Scientist: The target is DNA polymerase V from Moraxellaceae: MTSTYPLTAFEIKPVVITTETYHIPIALERVSAGFPSPAAEYMDGSIDLNKHLIKNKKSTFIVRVNSMSMRDAGISIDDELVVDRSVTAECGDIVIALINNEFTVKTLIIETLESDQQKVWLRAENPEFKSIYPRDNEDIEVWGVVTAVIKNVYKRRRKRS

The starting nanobody, numbered sequentially along its chain, is: QVQLQESGGGLVQAGGSLRLSCAKSGRTSIRGLMGWFRQAPGKEREFVAAISWSGDDTNYADSVKGRFTILRDKGMNTAYLQMNSLEPEDTAVYYCAAGIQSGSRAGRYLFWGQGTQVTVSS

The predicted pose of the binder on its target:
């Protein structure tokens, strides 16, 4: 039985659309060591995380990272990527790409050669991983553009559960 | 090097049909999406239709929906544009394009053909 998805369905999830808005205060100034905690007078506004992170709800997905190939771009295993399929990918974007029926996370490189032809390849941001240079008979498709990385740095729940 | 070669253009009466072909050849490793654009004199190039490399995902400009059909022959790296119920407003140079990301924006297409003229007389 062949899967219809190169990645497991558990690693790609659509964002939930809701009408509720959560207003989270934004501090007006940077937080510094030894600086008093922000008070209400520092808050000049608020942020709705959905509006902040999600520009097109129908085209936005969460993708859970399962590789260290993008370590030097600040992406580690178990991070969650905000991926927008409506964004046109440009050279230097971090993308979810499909190559040979497998999804991968890489930096998209588009090079214009001397003959005005373009060369497309996928760069790993970790020297221990190979970049992908598609061969003549290999297909590449950008599935979506990574617009944000969600990294959970609070570790105590994992140790106490 | 990727080469895109259009064929099948020509003169046709209004209400008639034409079928354009686009063959993709060369040593490029990129076989992504194929699409059609057109440009009438004095106008900007506009999207017509696109098809994924799998052949299952198609997209059409509103102005051609129901009249034009894009098809792909995976074994020959060829895309076709079947144009039915042609109108004088369909007169343009038609360009084949290939890219790596689906969509109607020309910036998503990396390789372009030289174009083939379609003229629809009344």
């Amino acid at each position: 039985m062949t899967s219809t998805y190169p990645l497991t369905a558990f690693e790609i999830k659509p964002v939930v659309i809701t009408t509720e808005t959560y207003h989270i205060p934004i501090a007006l100034e940077r937080v510094s060591a030894g600086f008093p905690s922000p008070a209400a007078e520092y808050m000049d506004g608020s942020i709705d995380l959905n509006k902040h992170l999600i520009k097109n709800k129908k085209s936005t997905f969460i993708v859970r990272v399962n590789s260290m190939s993008m370590r030097d771009a600040g992406i580690s295993i178990d991070d969650e990527l905000v991926v927008d399929r409506s964004v046109t990918a440009e050279c230097g974007d971090i993308v979810i790409a499909l190559i040979n029926n497998e999804f991968t996370v890489k930096t998209l490189i588009i090079e214009t050669l001397e003959s005005d032809q373009q060369k497309v390849w996928l760069r790993a941001e970790n020297p221990e991983f190979k970049s992908i240079y598609p061969r003549d008979n290999e297909d590449i498709e950008v599935w979506g553009v990574v617009t944000a990385v969600i990294k959970n740095v609070y570790k105590r729940r994992r140790k106490r559960s | 090097q990727v080469q895109l070669q259009e064929s099948g253009g020509g003169l046709v009466q209004a209400g008639g049909s034409l079928r354009l072909s686009c063959a993709k050849s060369g040593r490029t490793s990129i076989r992504g999406l194929m699409g059609w654009f057109r440009q009438a004199p004095g106008k900007e190039r506009e999207f017509v239709a696109a098809i994924s490399w799998s052949g299952d995902d198609t997209n059409y400009a509103d102005s051609v929906k129901g009249r034009f059909t894009i098809l792909r022959d995976k074994g020959m790296n060829t895309a076709y544009l079947q144009m039915n119920s042609l109108e004088p407003e369909d007169t343009a140079v038609y360009y084949c394009a290939a890219g790596i990301q689906s969509g109607s924006r020309a910036g998503r297409y990396l390789f372009w053909g030289q174009g083939t003229q379609v003229t629809v007389s009344s």

Colleague: All structures and outcomes here are computed, not measured by experiment.

Scientist: What does p.Arg27Gln + p.Ile100Val + p.Leu110Val + p.Phe111Val do to the binder? In CDR3, Ile100 rests on target Leu108 and Val142, pairing backbones with the latter. The others graze target Asp136, Ile110, Gln118 and Val120.

Colleague: It is predicted to be strongly deleterious, and no reliable pose emerges. Shrinking three hydrophobic side chains may leave too little to cover the target's nonpolar strand residues.

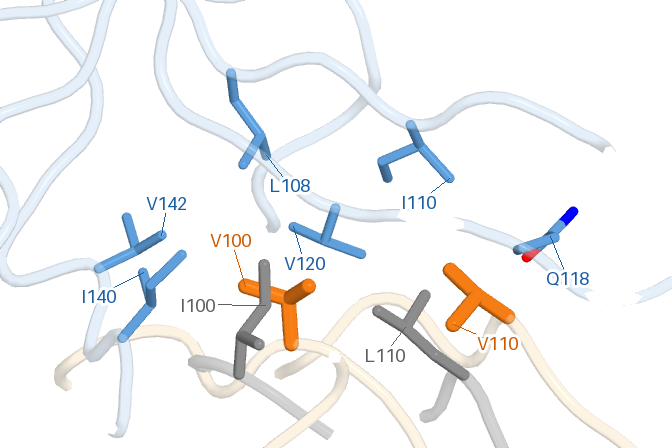
Binder p.Ile100Val + p.Leu110Val, with old side chains gray and new ones orange, near target Leu108, Ile110, Val120 and Val142 in blue. Here and below, any dashes link polar atoms that lie close in one sampled model; only those that persist from model to model count as bonds in the text.

Scientist: And p.Trp53Arg + p.Arg105Asn? Trp53 in CDR2 lies against target Asp139, and Arg105 in CDR3 brushes target Thr88.

Colleague: This is predicted to be beneficial and becomes the current lead. Arg53 keeps the Asp139 contact, while Asn105 hydrogen-bonds to Thr88. That bond, or a positive charge near an acidic loop, could explain the gain.

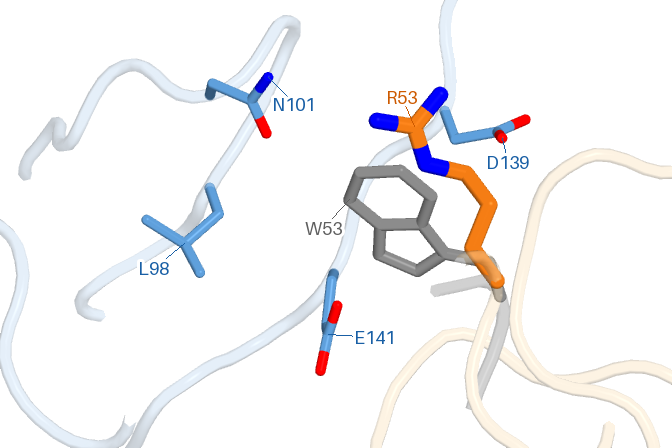
Binder p.Trp53Arg beside target Asp139 and Glu141.

Scientist: What about p.Ile30Gly + p.Arg31Phe + p.Ile100Leu + p.Ser102Ile? Arg31 in CDR1 meets target Asp139, and Ile100 meets target Leu108 and Val142. Binder Ile30 and Ser102 have no stable partners.

Colleague: The design is superior by the score, so all four carry forward. The pose shifts, and Gly30 pairs backbones with target Glu138 and Ile140. Phe31 covers target Gln118 and Val120, its backbone bonding to Asp139. Leu100 nestles among target Leu108, Ile110, Val120 and Ile140, retaining the Val142 backbone bond, while Ile102 stays unengaged. Backbone pairing and fuller hydrophobic burial probably share the credit.

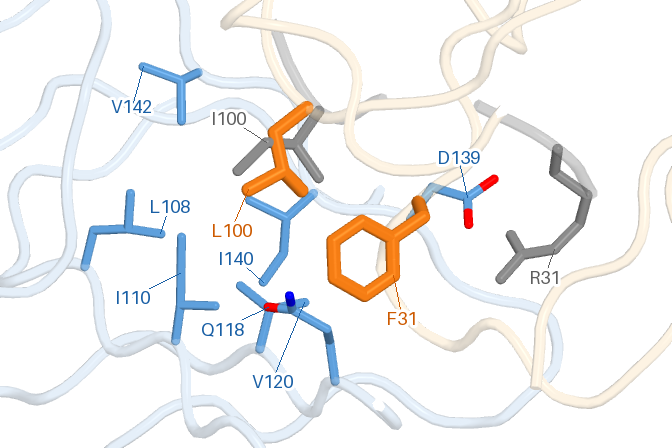
Binder p.Ile100Leu + p.Arg31Phe with target Leu108, Ile110, Gln118, Val120 and Ile140.

Scientist: Take p.Thr28Pro + p.Ser29Thr + p.Ser52Ile + p.Ser54Ala. Ser29 in CDR1 sits on target Pro134, Thr28 and Ser52 skim target Asp139 and Glu141 respectively, and Ser54 has no regular contact.

Colleague: It is inferior to the current lead by the score. Ile52 gains packing against Glu141, but Thr29 leaves Pro134, and binder Phe31 and Asn105 lose their hydrogen bonds. Those losses may outweigh the new contact.

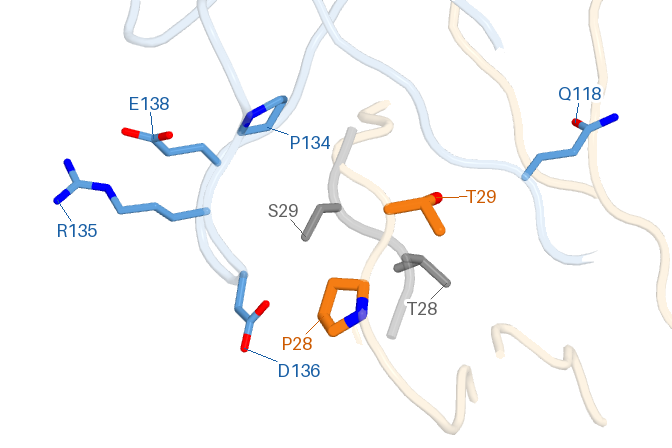
Binder p.Ser29Thr + p.Thr28Pro near target Gln118, Pro134 and Asp136.

Scientist: How does p.Ser52Lys + p.Asp57Tyr + p.Gln101Trp + p.Arg108Gln fare? The first two graze target Glu141 and Arg85. In CDR3, Gln101 bonds to the backbone of target Val87 and Ala89 and touches Val142, while Arg108 bonds to the target's Arg85–Val87 backbone and to Thr88.

Colleague: It is predicted to be severely damaging, with no dependable placement of the binder. Tryptophan cannot reproduce glutamine's amide bonding, and glutamine lacks arginine's reach and array of donors, so the hold on this target loop plausibly fails.

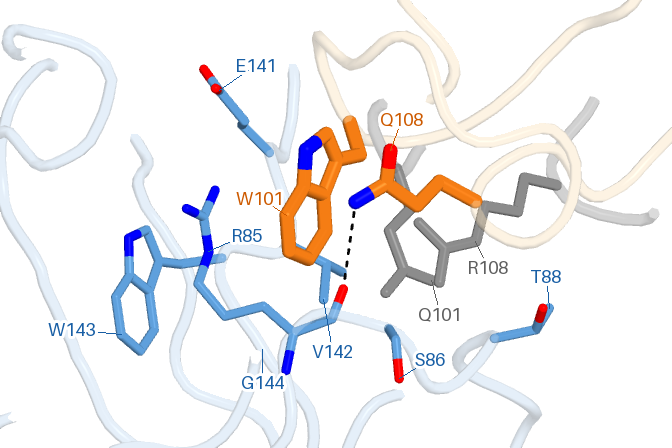
Binder p.Gln101Trp + p.Arg108Gln with target Arg85, Ser86, Thr88 and Val142.

Scientist: And p.Ser29Lys + p.Gly32Lys + p.Arg53Lys? Ser29 contacts target Pro134, and Gly32's backbone bonds to target Asp139. Arg53 salt-bridges that aspartate and bonds to the backbone of target Asn137.

Colleague: By the score, it is far inferior. Lys32 takes over the salt bridge, Lys53 merely touches Asp139, and Lys29 disengages. Binder Gly30 also loses its bond to target Glu138, suggesting that a relocated charge pair cannot compensate for disturbed CDR1 backbone pairing.

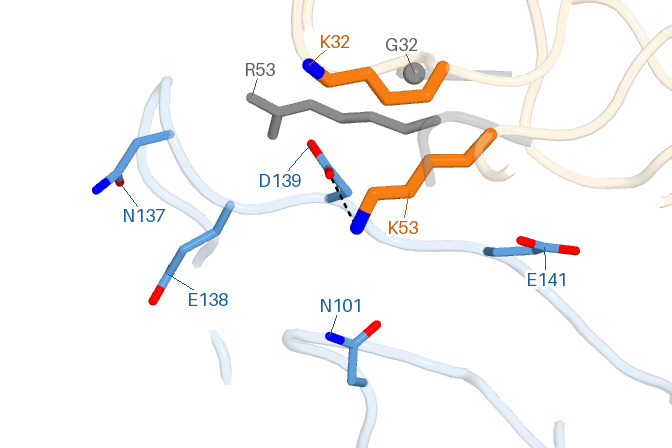
Binder p.Arg53Lys + p.Gly32Lys beside target Asn137, Glu138 and Asp139.

Scientist: What happens with p.Gly32Leu + p.Ile102Val + p.Phe111Tyr? Gly32 has that backbone bond, Ile102 lacks a steady partner, and Phe111 leans on target Gln118.

Colleague: The set is predicted to be highly deleterious. Leu32 presses against target Asp139 without the bond, binder Arg53 loses its packing there, and Tyr111 scarcely reaches Gln118. Binder Arg108 also releases target Arg85. A side chain at position 32 may crowd the interface.

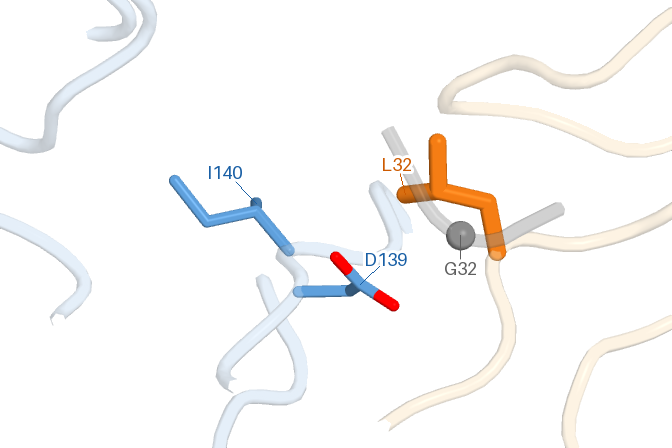
Binder p.Gly32Leu next to target Asp139 and Ile140.

Scientist: Consider p.Arg27Leu + p.Ser29Ile + p.Arg108Tyr. Arg27 salt-bridges target Asp136, Ser29 meets target Pro134, and Arg108 holds the target's Arg85–Thr88 loop.

Colleague: This is predicted to be very damaging, and the pose is unresolved. Tyrosine's lone hydroxyl is probably a poor substitute for a guanidinium group facing backbone carbonyls, though the CDR1 replacements may contribute.

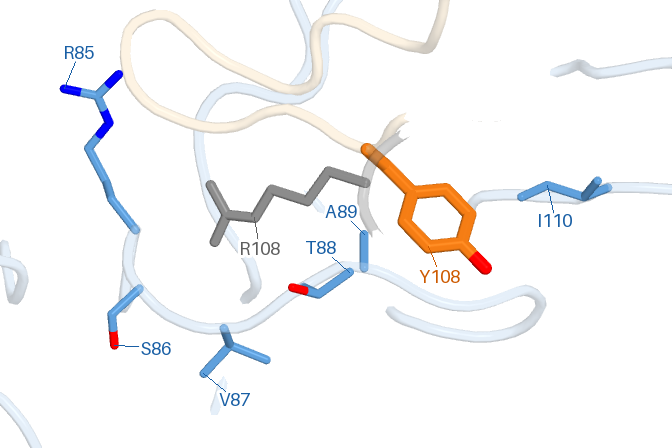
Binder p.Arg108Tyr, laid onto the earlier design's pose, with target Arg85 through Ala89.

Scientist: What of p.Arg53Asn + p.Asp57Tyr + p.Arg108Ser? Arg53 engages target Asn137 and Asp139, Asp57 brushes target Arg85, and Arg108 bonds along that same Arg85–Thr88 loop.

Colleague: It is predicted to be deleterious. Asn53 touches target Asp139 and Glu141, bonding to the latter through its backbone, and Tyr57 finds target Tyr5. Ser108, however, hardly reaches Thr88, and its missing hydrogen bonds likely cost more than these contacts repay.

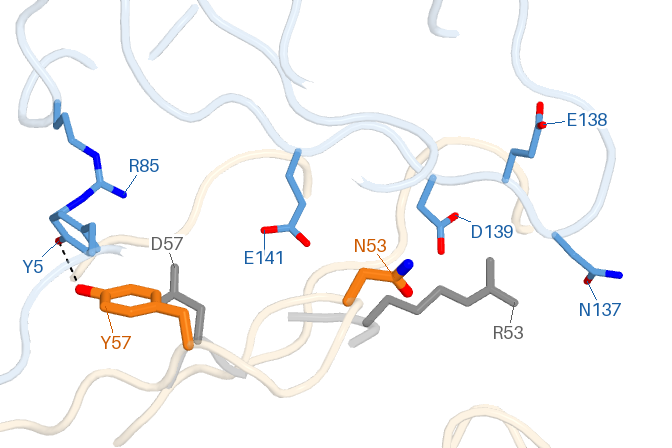
Binder p.Arg53Asn + p.Asp57Tyr with target Tyr5, Arg85, Asp139 and Glu141.

Scientist: And p.Phe31Arg + p.Leu100Ile + p.Asn105Arg? Phe31 and Leu100 cover the patch around target Val120, and Asn105 bonds to target Thr88.

Colleague: Restoring these starting residues is far inferior by the score, leaving no trustworthy pose. The shifted arrangement may depend on an aromatic ring and on leucine's shape, which isoleucine, branching nearer the backbone, does not match.

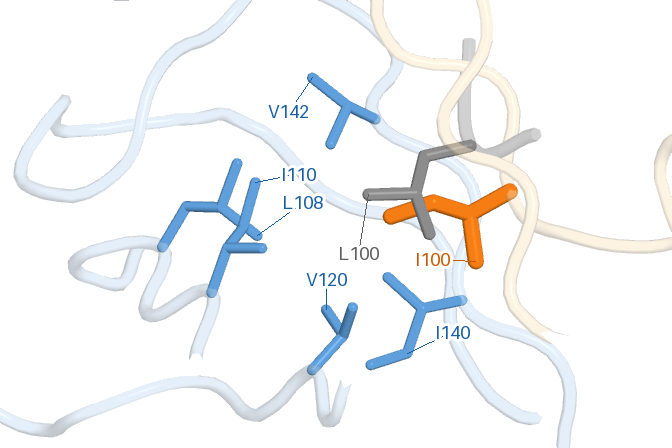
Binder p.Leu100Ile among target Leu108, Ile110, Val120, Ile140 and Val142.

Scientist: How about p.Gln101Ile + p.Arg108Asp? Both old residues hydrogen-bond to the target backbone within Arg85–Ala89.

Colleague: The pair is predicted to be strongly damaging, and the binder cannot be placed with confidence. Neither new side chain can donate hydrogen bonds. With nothing else changed, this points to at least one of these positions as an anchor.

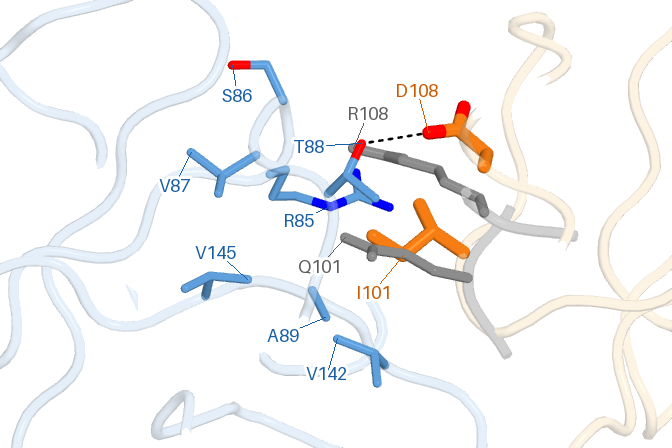
Binder p.Gln101Ile + p.Arg108Asp with target Arg85 through Ala89 and Val142.

Scientist: What does p.Arg27Asp + p.Ser29Thr do, given Arg27's salt bridge to target Asp136 and Ser29's contact with target Pro134?

Colleague: It is predicted to be neutral, and the current lead stays. Asp27 grazes target Gln117 and Gln118, Thr29 makes scattered light contacts, and binder Phe31 loses its backbone bond. That bond and the salt bridge both appear dispensable.

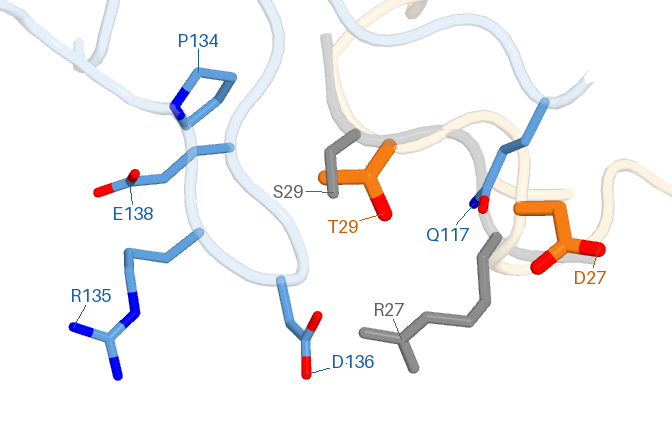
Binder p.Ser29Thr + p.Arg27Asp near target Gln117, Pro134 and Asp136.

Scientist: And p.Ser29Thr + p.Gly32His + p.Ser54Asn? Ser29 touches target Pro134, Gly32 bonds to target Asp139, and Ser54 is unengaged.

Colleague: That design is inferior by the score. His32 trades the bond for packing, binder Phe31 loses its Asp139 bond too, and binder Phe111 loses its packing against target Gln118. Since Thr29 can be tolerated and Asn54 finds no partner, bulk at position 32 is the likeliest cause.

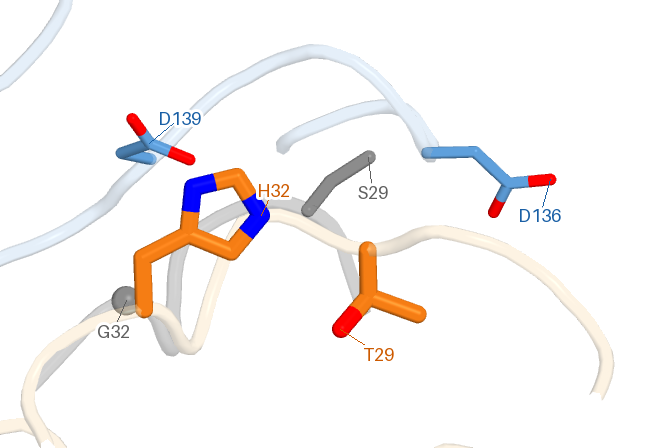
Binder p.Ser29Thr + p.Gly32His near target Asp136 and Asp139, with the old binder laid onto the new pose.

Scientist: What about p.Ser29Ile + p.Gly107Leu? Ser29 lies on target Pro134, and Gly107 in CDR3 skims target Thr88.

Colleague: It is predicted to be severely deleterious. No convincing pose results, so contacts cannot tell us why. Either larger side chain might distort its loop beside a bonding residue, binder Gly30 or Arg108.

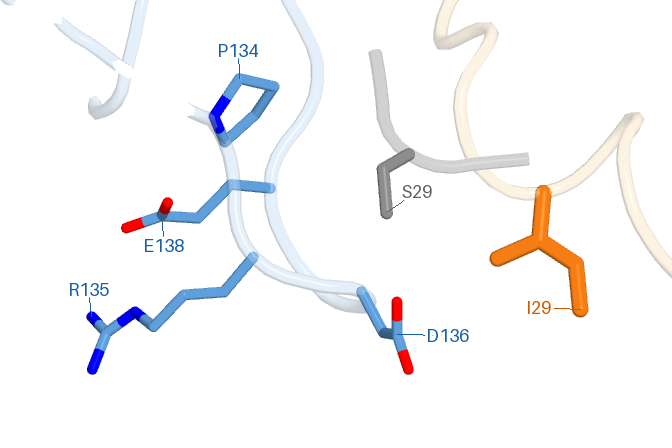
Binder p.Ser29Ile, laid onto the earlier design's pose, near target Pro134, Arg135 and Asp136.

Scientist: Take p.Leu33Val + p.Arg53Pro + p.Asp57Glu. Leu33 has no stable contact, Arg53 bonds to target Asn137 and salt-bridges Asp139, and Asp57 just reaches target Arg85.

Colleague: This is predicted to be advantageous and becomes the current lead. Pro53 fits against target Asp139 and Glu141, and Val33 brushes the latter. Glu57, one methylene longer, salt-bridges Arg85, although it also approaches the like-charged Glu141. The new bridge and compact packing apparently outweigh losing the bonds of binder Arg53 and Phe31.

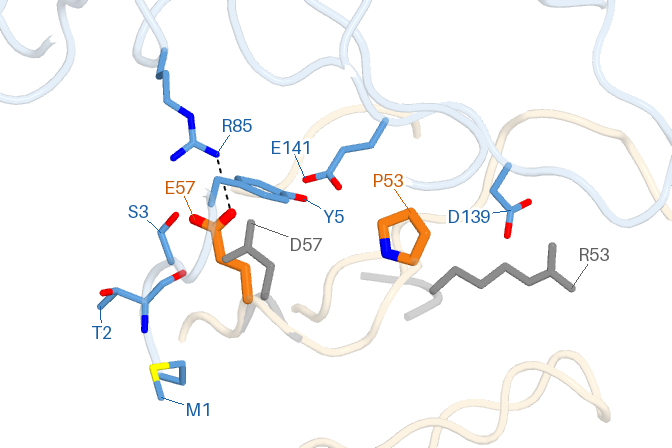
Binder p.Arg53Pro + p.Asp57Glu with target Tyr5, Arg85, Asp139 and Glu141.

Scientist: How does p.Arg27Tyr + p.Phe31Leu + p.Leu100Ala + p.Leu110Phe fare? Arg27 is now unengaged, Phe31 covers target Gln118 and Val120, Leu100 fills the hydrophobic patch, and Leu110 grazes target Ile110 and Gln118.

Colleague: It is predicted to be damaging. Phe110 gains packing with target Ile110, Gln118 and Val120, but Ala100 keeps only its backbone bond, Leu31 makes faint contact, and binder Gly30 releases target Ile140. Bulk added nearby seemingly cannot replace burial at positions 31 and 100.

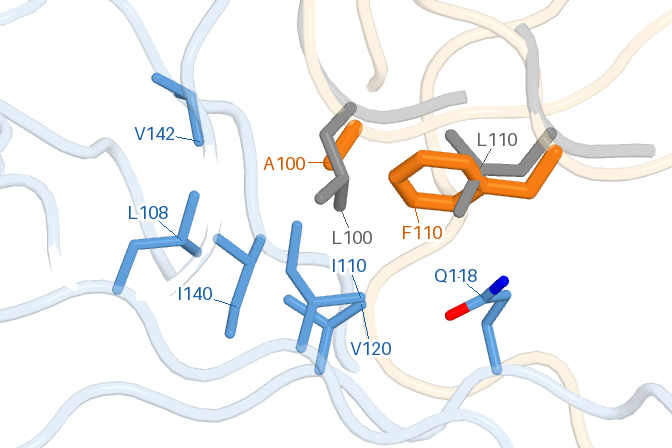
Binder p.Leu100Ala + p.Leu110Phe with target Leu108, Ile110, Gln118 and Val120.

Scientist: And p.Gly30Val + p.Pro53Arg + p.Ile102Ser + p.Ser104Pro? Gly30 pairs with target Glu138 and Ile140, Pro53 meets target Asp139 and Glu141, Ile102 skims target Arg85 and Glu141, and Ser104 has no steady partner.

Colleague: By the score, it is inferior. Arg53 regains its salt bridge and adds hydrogen bonds, including one to target Asn101. But Val30, while touching target Pro134, lacks the Glu138 bond, and binder Leu100 loses its packing against target Ile110. Backbone fit may matter more than extra polar contacts.

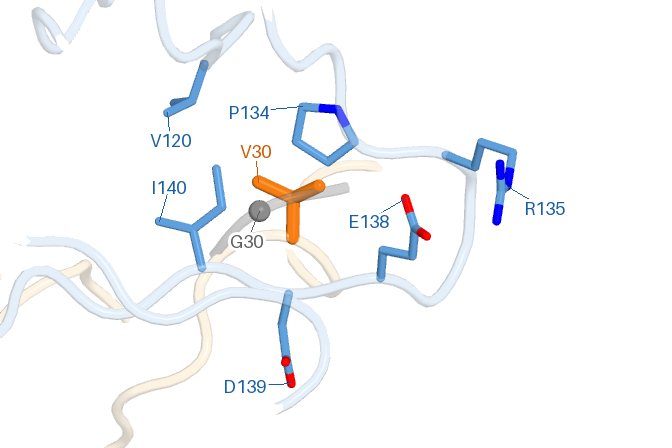
Binder p.Gly30Val beside target Pro134, Glu138 and Ile140.

Scientist: Which design is best overall?

Colleague: The current lead, with p.Ile30Gly + p.Arg31Phe + p.Leu33Val + p.Trp53Pro + p.Asp57Glu + p.Ile100Leu + p.Ser102Ile + p.Arg105Asn, is far superior to the start by the score and has a confidently predicted interface. Its sequence is: QVQLQESGGGLVQAGGSLRLSCAKSGRTSGFGVMGWFRQAPGKEREFVAAISPSGDETNYADSVKGRFTILRDKGMNTAYLQMNSLEPEDTAVYYCAAGLQIGSNAGRYLFWGQGTQVTVSS

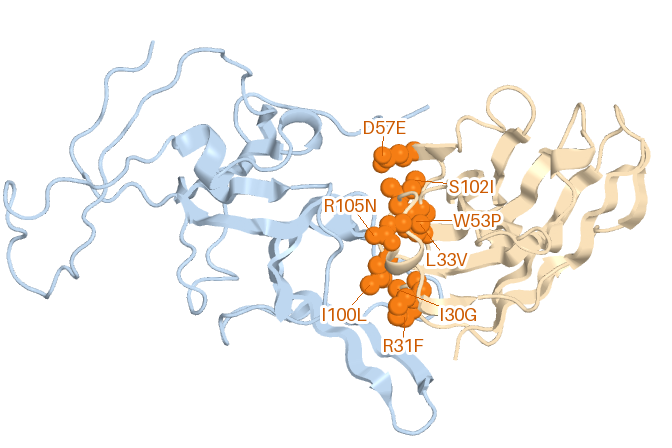
The whole final complex, with the target pale blue, the binder pale orange and side chains that differ from the start as orange spheres.

Scientist: So what does this target want from a binder?

Colleague: The predictions favor three anchors. Binder Leu100 and Phe31 supply aliphatic and aromatic cover for the patch formed by target Leu108, Ile110, Val120 and Ile140. Binder Gln101 and Arg108 offer long hydrogen-bond donors to the target's Arg85–Ala89 loop. Binder Gly30 pairs backbones with target Glu138 and Ile140, as Leu100 does with target Val142.

Around these, they favor a compact proline at binder position 53 and a glutamate at 57 reaching target Arg85, though grouped replacements leave individual contributions uncertain. They disfavor bulk at binder positions 29, 30 and 32, smaller or beta-branched residues at 100, and removing the donors at 101 and 108, even when new contacts appear elsewhere.